Scientist: The target comes from mouse laminin subunit gamma-3: HIRSDFRHGAGGWQIRSMGVSKRPLQWSQSGLLLGLRGGEELSAPKKFLGDQRLSYGQPVILTLQVPPGGSPPPIQLRLEGAGLALSLRPSSLPSPQDTRQPRRVQLQFLLQETSEEAESPLPTFHFQRLLSNLTALSIWTSGQGPGHSGQVLLCEVQLTSAWPQRELAPPASWVET

The starting antibody Fv is: VH: EVQLVESGGGLVQPGGSLRLSCAASGFTVSRYYMNWVRQAPGKGLEWVSIISSGGSTYYASWAKGRFTISRDNSKNTLYLQMNSLRAEDTAVYYCAREGRSWYEAFDIWGQGTLVTVSS VL: AYDMTQSPSTLSASVGDRVTITCQASQSIGSWLAWYQQKPGKAPKLLIHKASSLESGVPSRFKGSGSGTEFTLTISSLQPDDFATYYCQQYYSYEPETYTFGGGTKVEIK

Backbone model:
């Protein structure tokens, strides 16, 4: 697995906005502040990029801290690679919890082809081709969560691998074109 | 053509149970968030339940413990199991697909199936 | 919970009139608001998503605006096909009790 937990800094994550000067992230030992403006994305460092085909069919897991009275904001995970771009919504959401208390929640984004309709103007390409040369992994949100004076924090990002803790290449049956 | 077709509605006595089905065609149910929404006669729309693409479920507070949303991916079908039915559950029940991103809202609806809870 | 208050509940208008329907959220929902049209005996039809984005095939006389807590649906020149009930819906929060609809606005012929 590849992860950022933000205990010692922003972990190389940056705000990306159309190539203009990036403004600084707000960071604490509890996480990064999710307070993005329109057109901004939270961009992952190099360790999440490159050939990530071992993560096909596995989730990207975001761990958030949500203040009392708040909820997780809408989040997209955006991927670019091999000349392709895709956006994902969460596939798994947290179990219902008491919102009157601060809580940690996990969102999971399954790295697998979304079902695209045949009439899409940009036909779905193989997700695995995109993952063969991932050039961007970023988080988009509409900003801070509503209805609270505190703010939603990004506490951890984990890129899951089908072969965690293995030193070896995937089995021959996992080779993709 | 993308389509949702509900079935399983009917007349049931208070305390009874029904299972509603929503058959999907033209898309894969497990790739989308799917919802149930109901509408009592002459009343507005009321959200009932959601299942995420990964199988996470949420319910309106009045439905918790009585209703269960589920799906069968091999049949491309969404279900709503309704138990302990009450007169106030009388409504047309719609299934609805959420678009693939959160900014698409409920882009596809079925025609609805009527549930009547009456002695 | 994100309560949605919709007004008016009923509106009488003539063909050609400009019609405005309002929807207010109890807390900020950003731009995560949809508008639906429903005719008697029919399922709702999505008109507008993300406050102002018109669905494909929806006439350009429909316009959504607003953000945060205040939203409007405007029909610039009411047509006979537009006599229906309109609902707003927040879809910002899926937790703990997700998406809520406004109470509806019935647009009737004067």
């Amino acid at each position: 697995h590849i992860r950022s937990d933000f205990r010692h800094g922003a972990g190389g994550w940056q705000i990306r906005s159309m190539g203009v000067s990036k403004r600084p992230l707000q960071w604490s030992q509890s996480g990064l502040l999710l307070g993005l403006r329109g057109g901004e994305e939270l961009s992952a460092p190099k360790k999440f990029l490159g050939d990530q085909r071992l993560s096909y069919g596995q989730p990207v897991i975001l761990t958030l801290q949500v203040p009392p009275g708040g909820s997780p904001p809408p989040i997209q995970l955006r991927l670019e690679g091999a000349g392709l771009a895709l956006s994902l919504r969460p596939s798994s959401l947290p179990s219902p919890q008491d919102t009157r208390q601060p809580r940690r929640v996990q969102l999971q984004f399954l790295l697998q082809e979304t079902s695209e309709e045949a009439e899409s103007p940009l036909p779905t390409f193989h997700f695995q081709r995109l993952l063969s040369n991932l050039t961007a992994l970023s988080i988009w949100t509409s900003g801070q969560g509503p209805g609270h004076s505190g703010q939603v924090l990004l506490c951890e990002v984990q890129l899951t691998s089908a072969w965690p803790q293995r030193e070896l290449a995937p089995p021959a049956s996992w080779v993709e074109t | 053509e993308v389509q949702l077709v509900e079935s399983g509605g009917g007349l049931v006595q208070p305390g009874g149970s029904l299972r509603l089905s929503c058959a999907a065609s033209g898309f894969t149910v497990s790739r989308y968030y799917m919802n149930w929404v109901r509408q009592a006669p002459g009343k507005g729309l009321e959200w009932v339940s959601i299942i995420s693409s990964g199988g996470s479920t949420y319910y309106a507070s009045w439905a918790k413990g009585r209703f269960t949303i589920s799906r069968d991916n091999s049949k491309n079908t969404l279900y709503l199991q309704m138990n302990s039915l009450r007169a106030e559950d009388t409504a047309v029940y719609y299934c609805a697909r959420e678009g693939r991103s959160w900014y698409e809202a409920f882009d596809i609806w079925g025609q609805g199936t009527l549930v009547t809870v009456s002695s | 919970a994100y309560d949605m208050t919709q007004s008016p509940s009923t509106l009488s208008a003539s063909v050609g009139d400009r019609v405005t329907i309002t929807c207010q959220a109890s807390q900020s929902i950003g731009s995560w608001l949809a508008w639906y049209q429903q005719k008697p005996g029919k399922a709702p039809k999505l008109l507008i998503h993300k406050a102002s984005s018109l669905e494909s095939g929806v006439p350009s006389r429909f316009k959504g605006s607003g953000s945060g807590t205040e939203f409007t649906l405007t029909i610039s020149s009411l047509q006979p096909d537009d006599f229906a009930t309109y609902y707003c819906q927040q879809y910002y929060s899926y937790e703990p009790e997700t998406y809520t609809f406004g109470g509806g606005t019935k647009v009737e012929i004067k």

Where do they meet?

Colleague: Every structure and outcome here is a computed prediction, with no assay behind it. With each chain numbered sequentially, heavy-chain loops cover the target's Arg89 to Pro96 stretch, and heavy-chain Glu98 forms a salt bridge with target Arg89. Light-chain residues lie against target Ser71 to Pro74, a proline-rich loop.

Scientist: What does light-chain p.Tyr94Phe do? That CDR-L3 tyrosine rests on target Pro72 and Leu93.

Colleague: Predicted binding is about the same, so the starting design remains the parent, the one we build on. The pose shifts, and the ring, now without its hydroxyl, keeps target Leu93 but leaves Pro72.

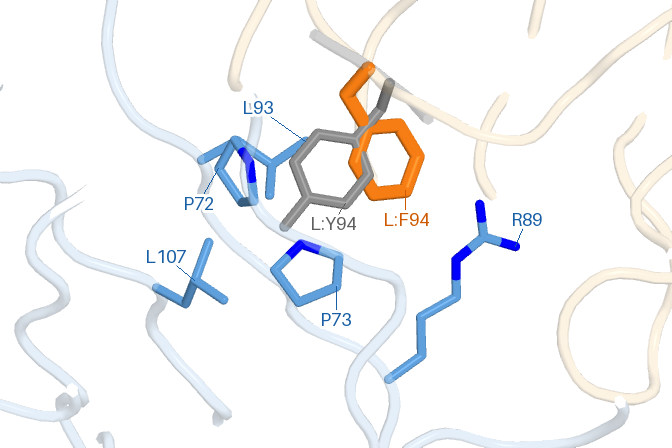
Light-chain p.Tyr94Phe, old side chain gray and new orange, with target Pro72, Pro73, Arg89, Leu93 and Leu107 in blue. Each close-up shows one of several predicted models, with close polar atoms joined by dashes; the text counts only contacts that most of the models share.

Scientist: And that change together with heavy-chain p.Ser101Thr, where the CDR-H3 serine grazes target Gln76 and Arg89?

Colleague: This mutant is a better predicted binder and becomes the parent. The threonine only brushes target Arg89, while the phenylalanine nestles among target Pro72 to Ile75, Pro90, Leu93 and Leu107. That nonpolar patch plausibly suits it, but the gain belongs to the pair.

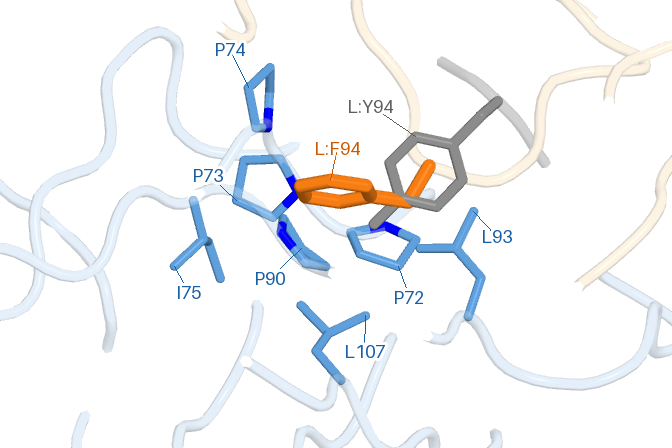
Light-chain p.Tyr94Phe with target Pro72 to Ile75, Pro90, Leu93 and Leu107.

Scientist: What about heavy-chain p.Thr101Ser with light-chain p.Pro96Asn and p.Thr98Asp? Neither CDR-L3 residue has a lasting target contact in the parent.

Colleague: Predicted binding is much weaker. In a shifted pose, the asparagine hydrogen-bonds to the target's Gln97 backbone and touches its Thr99, the serine makes glancing contacts, and the aspartate stays unengaged. A new hydrogen bond is no guarantee of improvement.

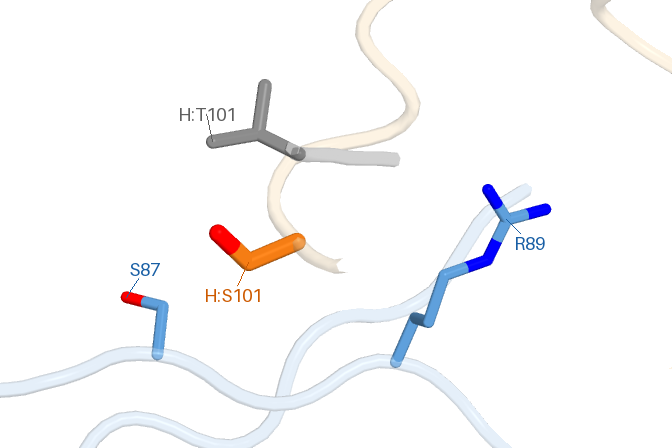
Heavy-chain p.Thr101Ser with target Ser87 and Arg89.

Scientist: Suppose light-chain p.Thr98Asp comes with light-chain p.Glu97Val, at another position that doesn't engage the target?

Colleague: That is a poorer predicted binder, and the parent stays. The valine just skims target Leu93, and the aspartate finds no partner. Heavy-chain contacts rearrange, without revealing a clear cause.

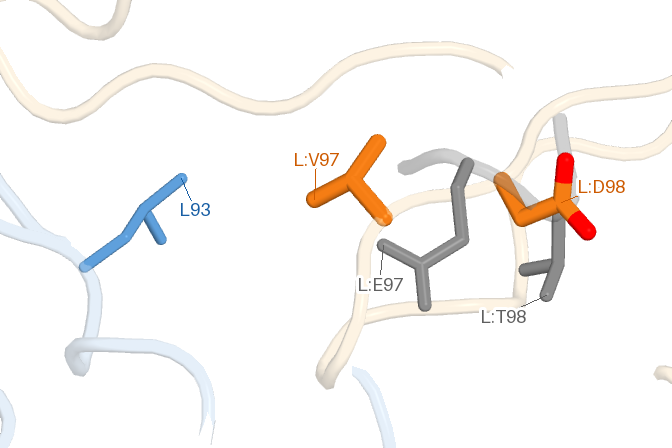
Light-chain p.Glu97Val and p.Thr98Asp with target Leu93, the old binder overlaid on the new pose.

Scientist: And those two plus heavy-chain p.Thr101Ser, at the threonine brushing target Arg89?

Colleague: It too is predicted to bind more weakly than the parent. The pose moves and the serine's backbone hydrogen-bonds to target Arg89 and Glu116, apparently without offsetting the light-chain pair.

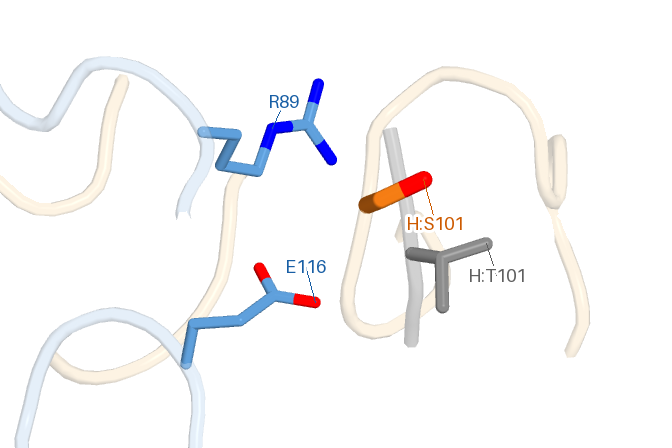
Heavy-chain p.Thr101Ser with target Arg89 and Glu116.

Scientist: How about heavy-chain p.Thr101Ser with p.Ser56Tyr in CDR-H2? Heavy-chain Ser56 sits against target Leu93 and hydrogen-bonds to its backbone.

Colleague: This is a far poorer predicted binder. The pose shifts, heavy-chain Ser101 has no stable contact, and the tyrosine touches target Ser92 and Leu93 without the hydrogen bond. A small polar group may fit that backbone better, though the change isn't tested alone.

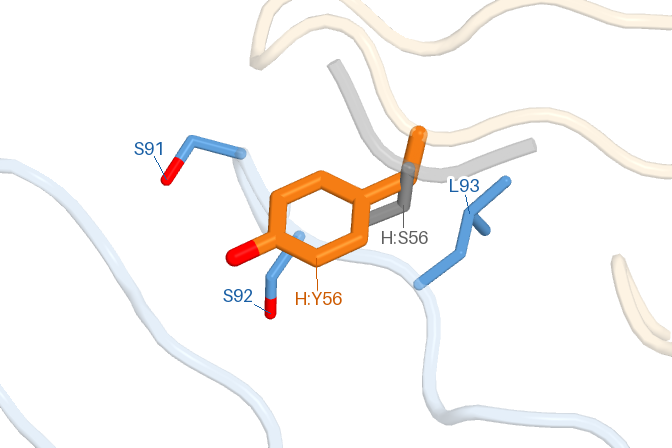
Heavy-chain p.Ser56Tyr with target Ser91, Ser92 and Leu93.

Scientist: Take heavy-chain p.Ser53Gln with light-chain p.Pro96Asn. The CDR-H2 serine lightly touches target Pro90 and Ser91, while the proline holds nothing steadily.

Colleague: Predicted binding is far weaker, and no reliable pose emerges. Glutamine might crowd the target loop, but the asparagine could also be responsible.

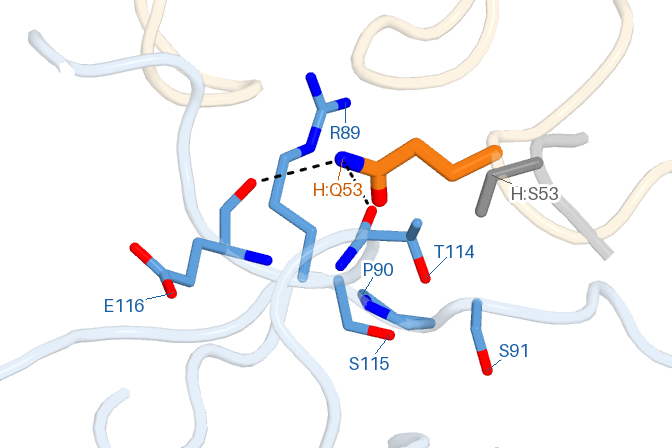
Heavy-chain p.Ser53Gln with target Arg89 to Ser91 and Thr114 to Glu116.

Scientist: What of heavy-chain p.Ile50Phe, p.Thr101Ser, p.Tyr103Phe and p.Ala105Ser, with light-chain p.Tyr99His? Among these CDR residues, only heavy-chain Thr101 and light-chain Tyr99 reach the target, grazing its Arg89.

Colleague: The mutant is predicted to bind more tightly and becomes the parent. Heavy-chain Phe50 meets target Leu93, heavy-chain Phe103 meets target Pro74 and Pro90, and heavy-chain Ser101 pairs backbones with target Arg89. The other two make no lasting contact. Rings covering leucine and proline bury nonpolar surface, a likely benefit, though no single change can take the credit.

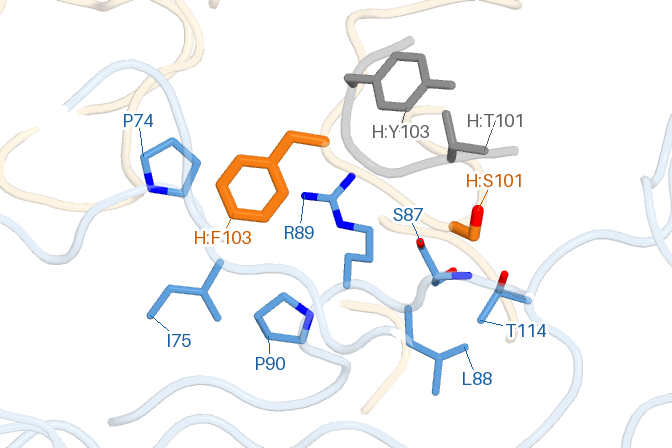
Heavy-chain p.Thr101Ser and p.Tyr103Phe with target Pro74, Ile75, Arg89 and Pro90, the old binder overlaid on the new pose.

Scientist: And heavy-chain p.Trp102Thr with light-chain p.Phe94Val? The CDR-H3 tryptophan leans on target Gln76, and the phenylalanine on target Pro72, Leu93, Pro94 and Leu107.

Colleague: It is a much poorer predicted binder, with no trustworthy pose. Both changes replace broad rings with short branched side chains, which probably cannot cover the same surface.

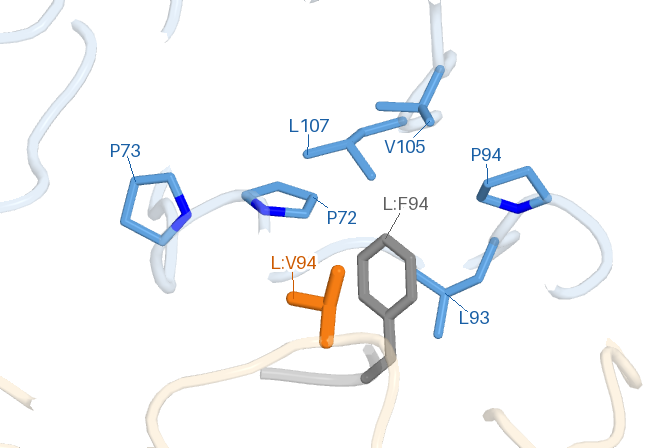
Light-chain p.Phe94Val with target Pro72, Pro73, Leu93, Pro94, Val105 and Leu107.

Scientist: What if light-chain p.Pro96Asn, p.Glu97Val, p.Thr98Asp and p.Thr100Ala come together in CDR-L3? Only the proline touches the target, faintly, at its Ser71 and Thr99.

Colleague: Predicted binding is stronger, and all four carry forward. The asparagine grazes target Ser71, and the others remain unengaged. Elsewhere, heavy-chain Ser52 gains target Leu93 and heavy-chain Phe103 gains target Gln76, so the effect may be indirect, through loop shape. Three of these changes appear in poorer mutants, so the alanine or the different parent may matter.

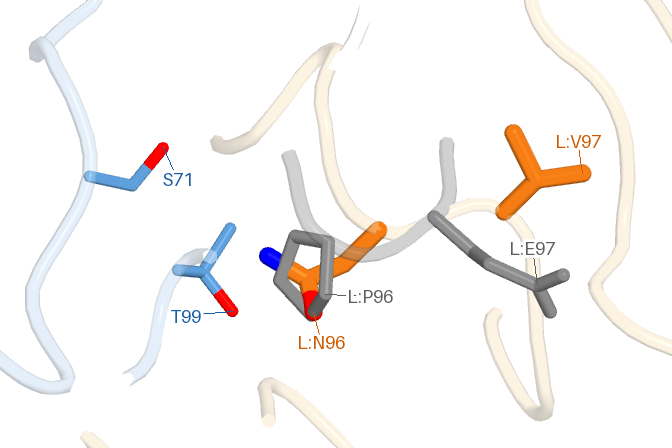
Light-chain p.Pro96Asn and p.Glu97Val with target Ser71 and Thr99.

Scientist: What happens on reverting two residues without steady target contacts, through heavy-chain p.Ser105Ala and light-chain p.His99Tyr?

Colleague: The mutant is predicted to bind more weakly. Neither restored residue engages the target, yet light-chain Trp32 loses its hydrogen bond to target Ser142, and light-chain Phe94 leaves target Pro72. Perhaps these positions support the contacting loops.

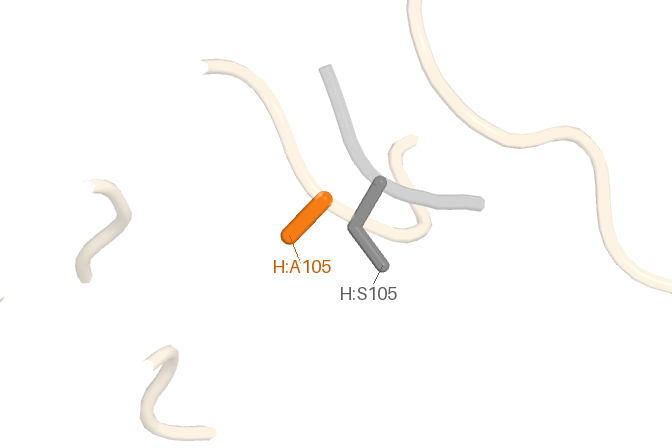
Heavy-chain p.Ser105Ala, with no target residue near enough to draw.

Scientist: And at the same positions, heavy-chain p.Ser105Ala with light-chain p.His99Trp?

Colleague: Predicted binding is slightly weaker than the parent's. Again neither holds the target, while heavy-chain Phe103 loses target Gln76. Both mutants share the alanine, so its effect can't be separated from losing the histidine.

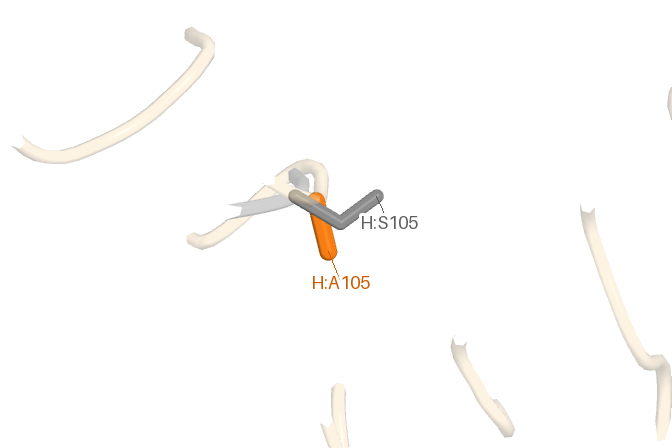
Heavy-chain p.Ser105Ala, without any target residue in drawing range.

Scientist: What about light-chain p.Tyr92Gln alone? That CDR-L3 ring lies on target Pro73 and Pro74.

Colleague: It gives a poorer predicted binder. Glutamine hydrogen-bonds to target Ser71 and keeps Pro74 but loses Pro73, and heavy-chain Glu98 loses its salt bridge to target Arg89. A flat ring seems to suit the adjacent prolines better than a flexible amide.

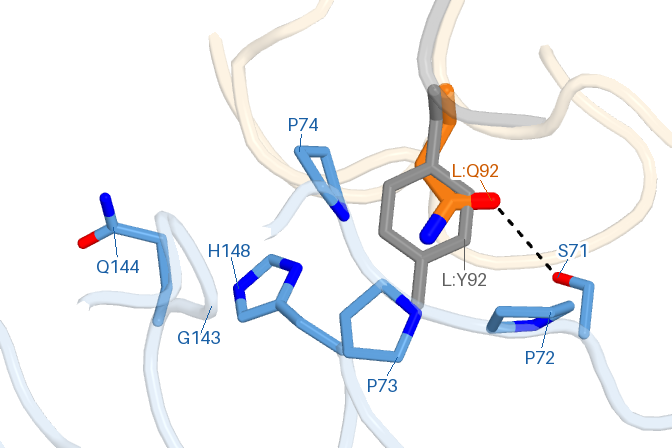
Light-chain p.Tyr92Gln with target Ser71 to Pro74, Gly143, Gln144 and His148.

Scientist: And light-chain p.Tyr92Leu at that ring, with heavy-chain p.Gly54Tyr? The CDR-H2 glycine shares a backbone hydrogen bond with target Ser91.

Colleague: This mutant is predicted to bind far more weakly, and its pose is too uncertain to read. The turn may need glycine's flexibility, the prolines may need the ring, or both.

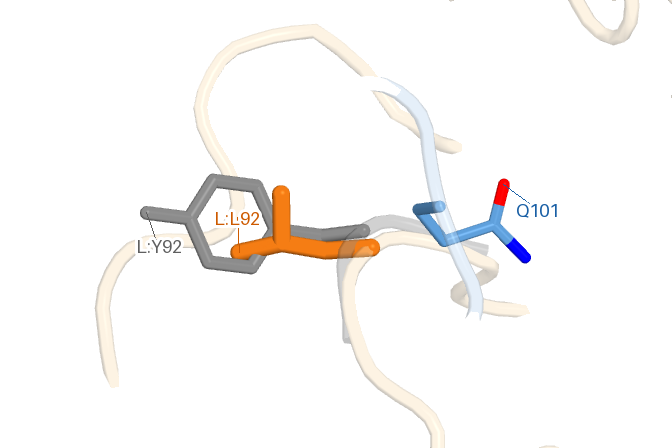
Light-chain p.Tyr92Leu with target Gln101, the old binder overlaid on the new pose.

Scientist: Which design comes out best overall?

Colleague: The current parent, a far better predicted binder than the start. It carries heavy-chain p.Ile50Phe, p.Tyr103Phe and p.Ala105Ser, with light-chain p.Tyr94Phe, p.Pro96Asn, p.Glu97Val, p.Thr98Asp, p.Tyr99His and p.Thr100Ala.

Its sequence is: VH: EVQLVESGGGLVQPGGSLRLSCAASGFTVSRYYMNWVRQAPGKGLEWVSFISSGGSTYYASWAKGRFTISRDNSKNTLYLQMNSLRAEDTAVYYCAREGRSWFESFDIWGQGTLVTVSS VL: AYDMTQSPSTLSASVGDRVTITCQASQSIGSWLAWYQQKPGKAPKLLIHKASSLESGVPSRFKGSGSGTEFTLTISSLQPDDFATYYCQQYYSFENVDHAFGGGTKVEIK

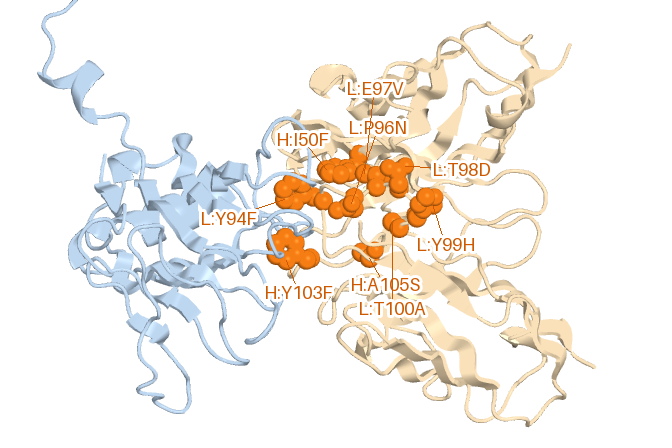
The whole final complex, target pale blue and binder pale orange, with side chains that differ from the start as orange spheres.

Scientist: So what does this target want from a binder?

Colleague: The predictions favor aromatic rings over its prolines and Leu93: heavy-chain Tyr33, Phe50, Tyr58 and Phe103, and light-chain Trp32, Tyr92 and Phe94. They favor small residues, heavy-chain Ser52, Gly54 and Ser56, hydrogen-bonding to the target backbone at Ser91 and Leu93. The favored design also keeps acidic heavy-chain Glu98 and light-chain Glu95 opposite target Arg89 and Arg103, respectively.

Changes away from the contacts are best judged in combination, with heavy-chain Ser105 and light-chain His99 kept together. The predictions disfavor mutants that add bulk at heavy-chain positions 53, 54 or 56, or strip the contacting rings from CDR-H3 and CDR-L3.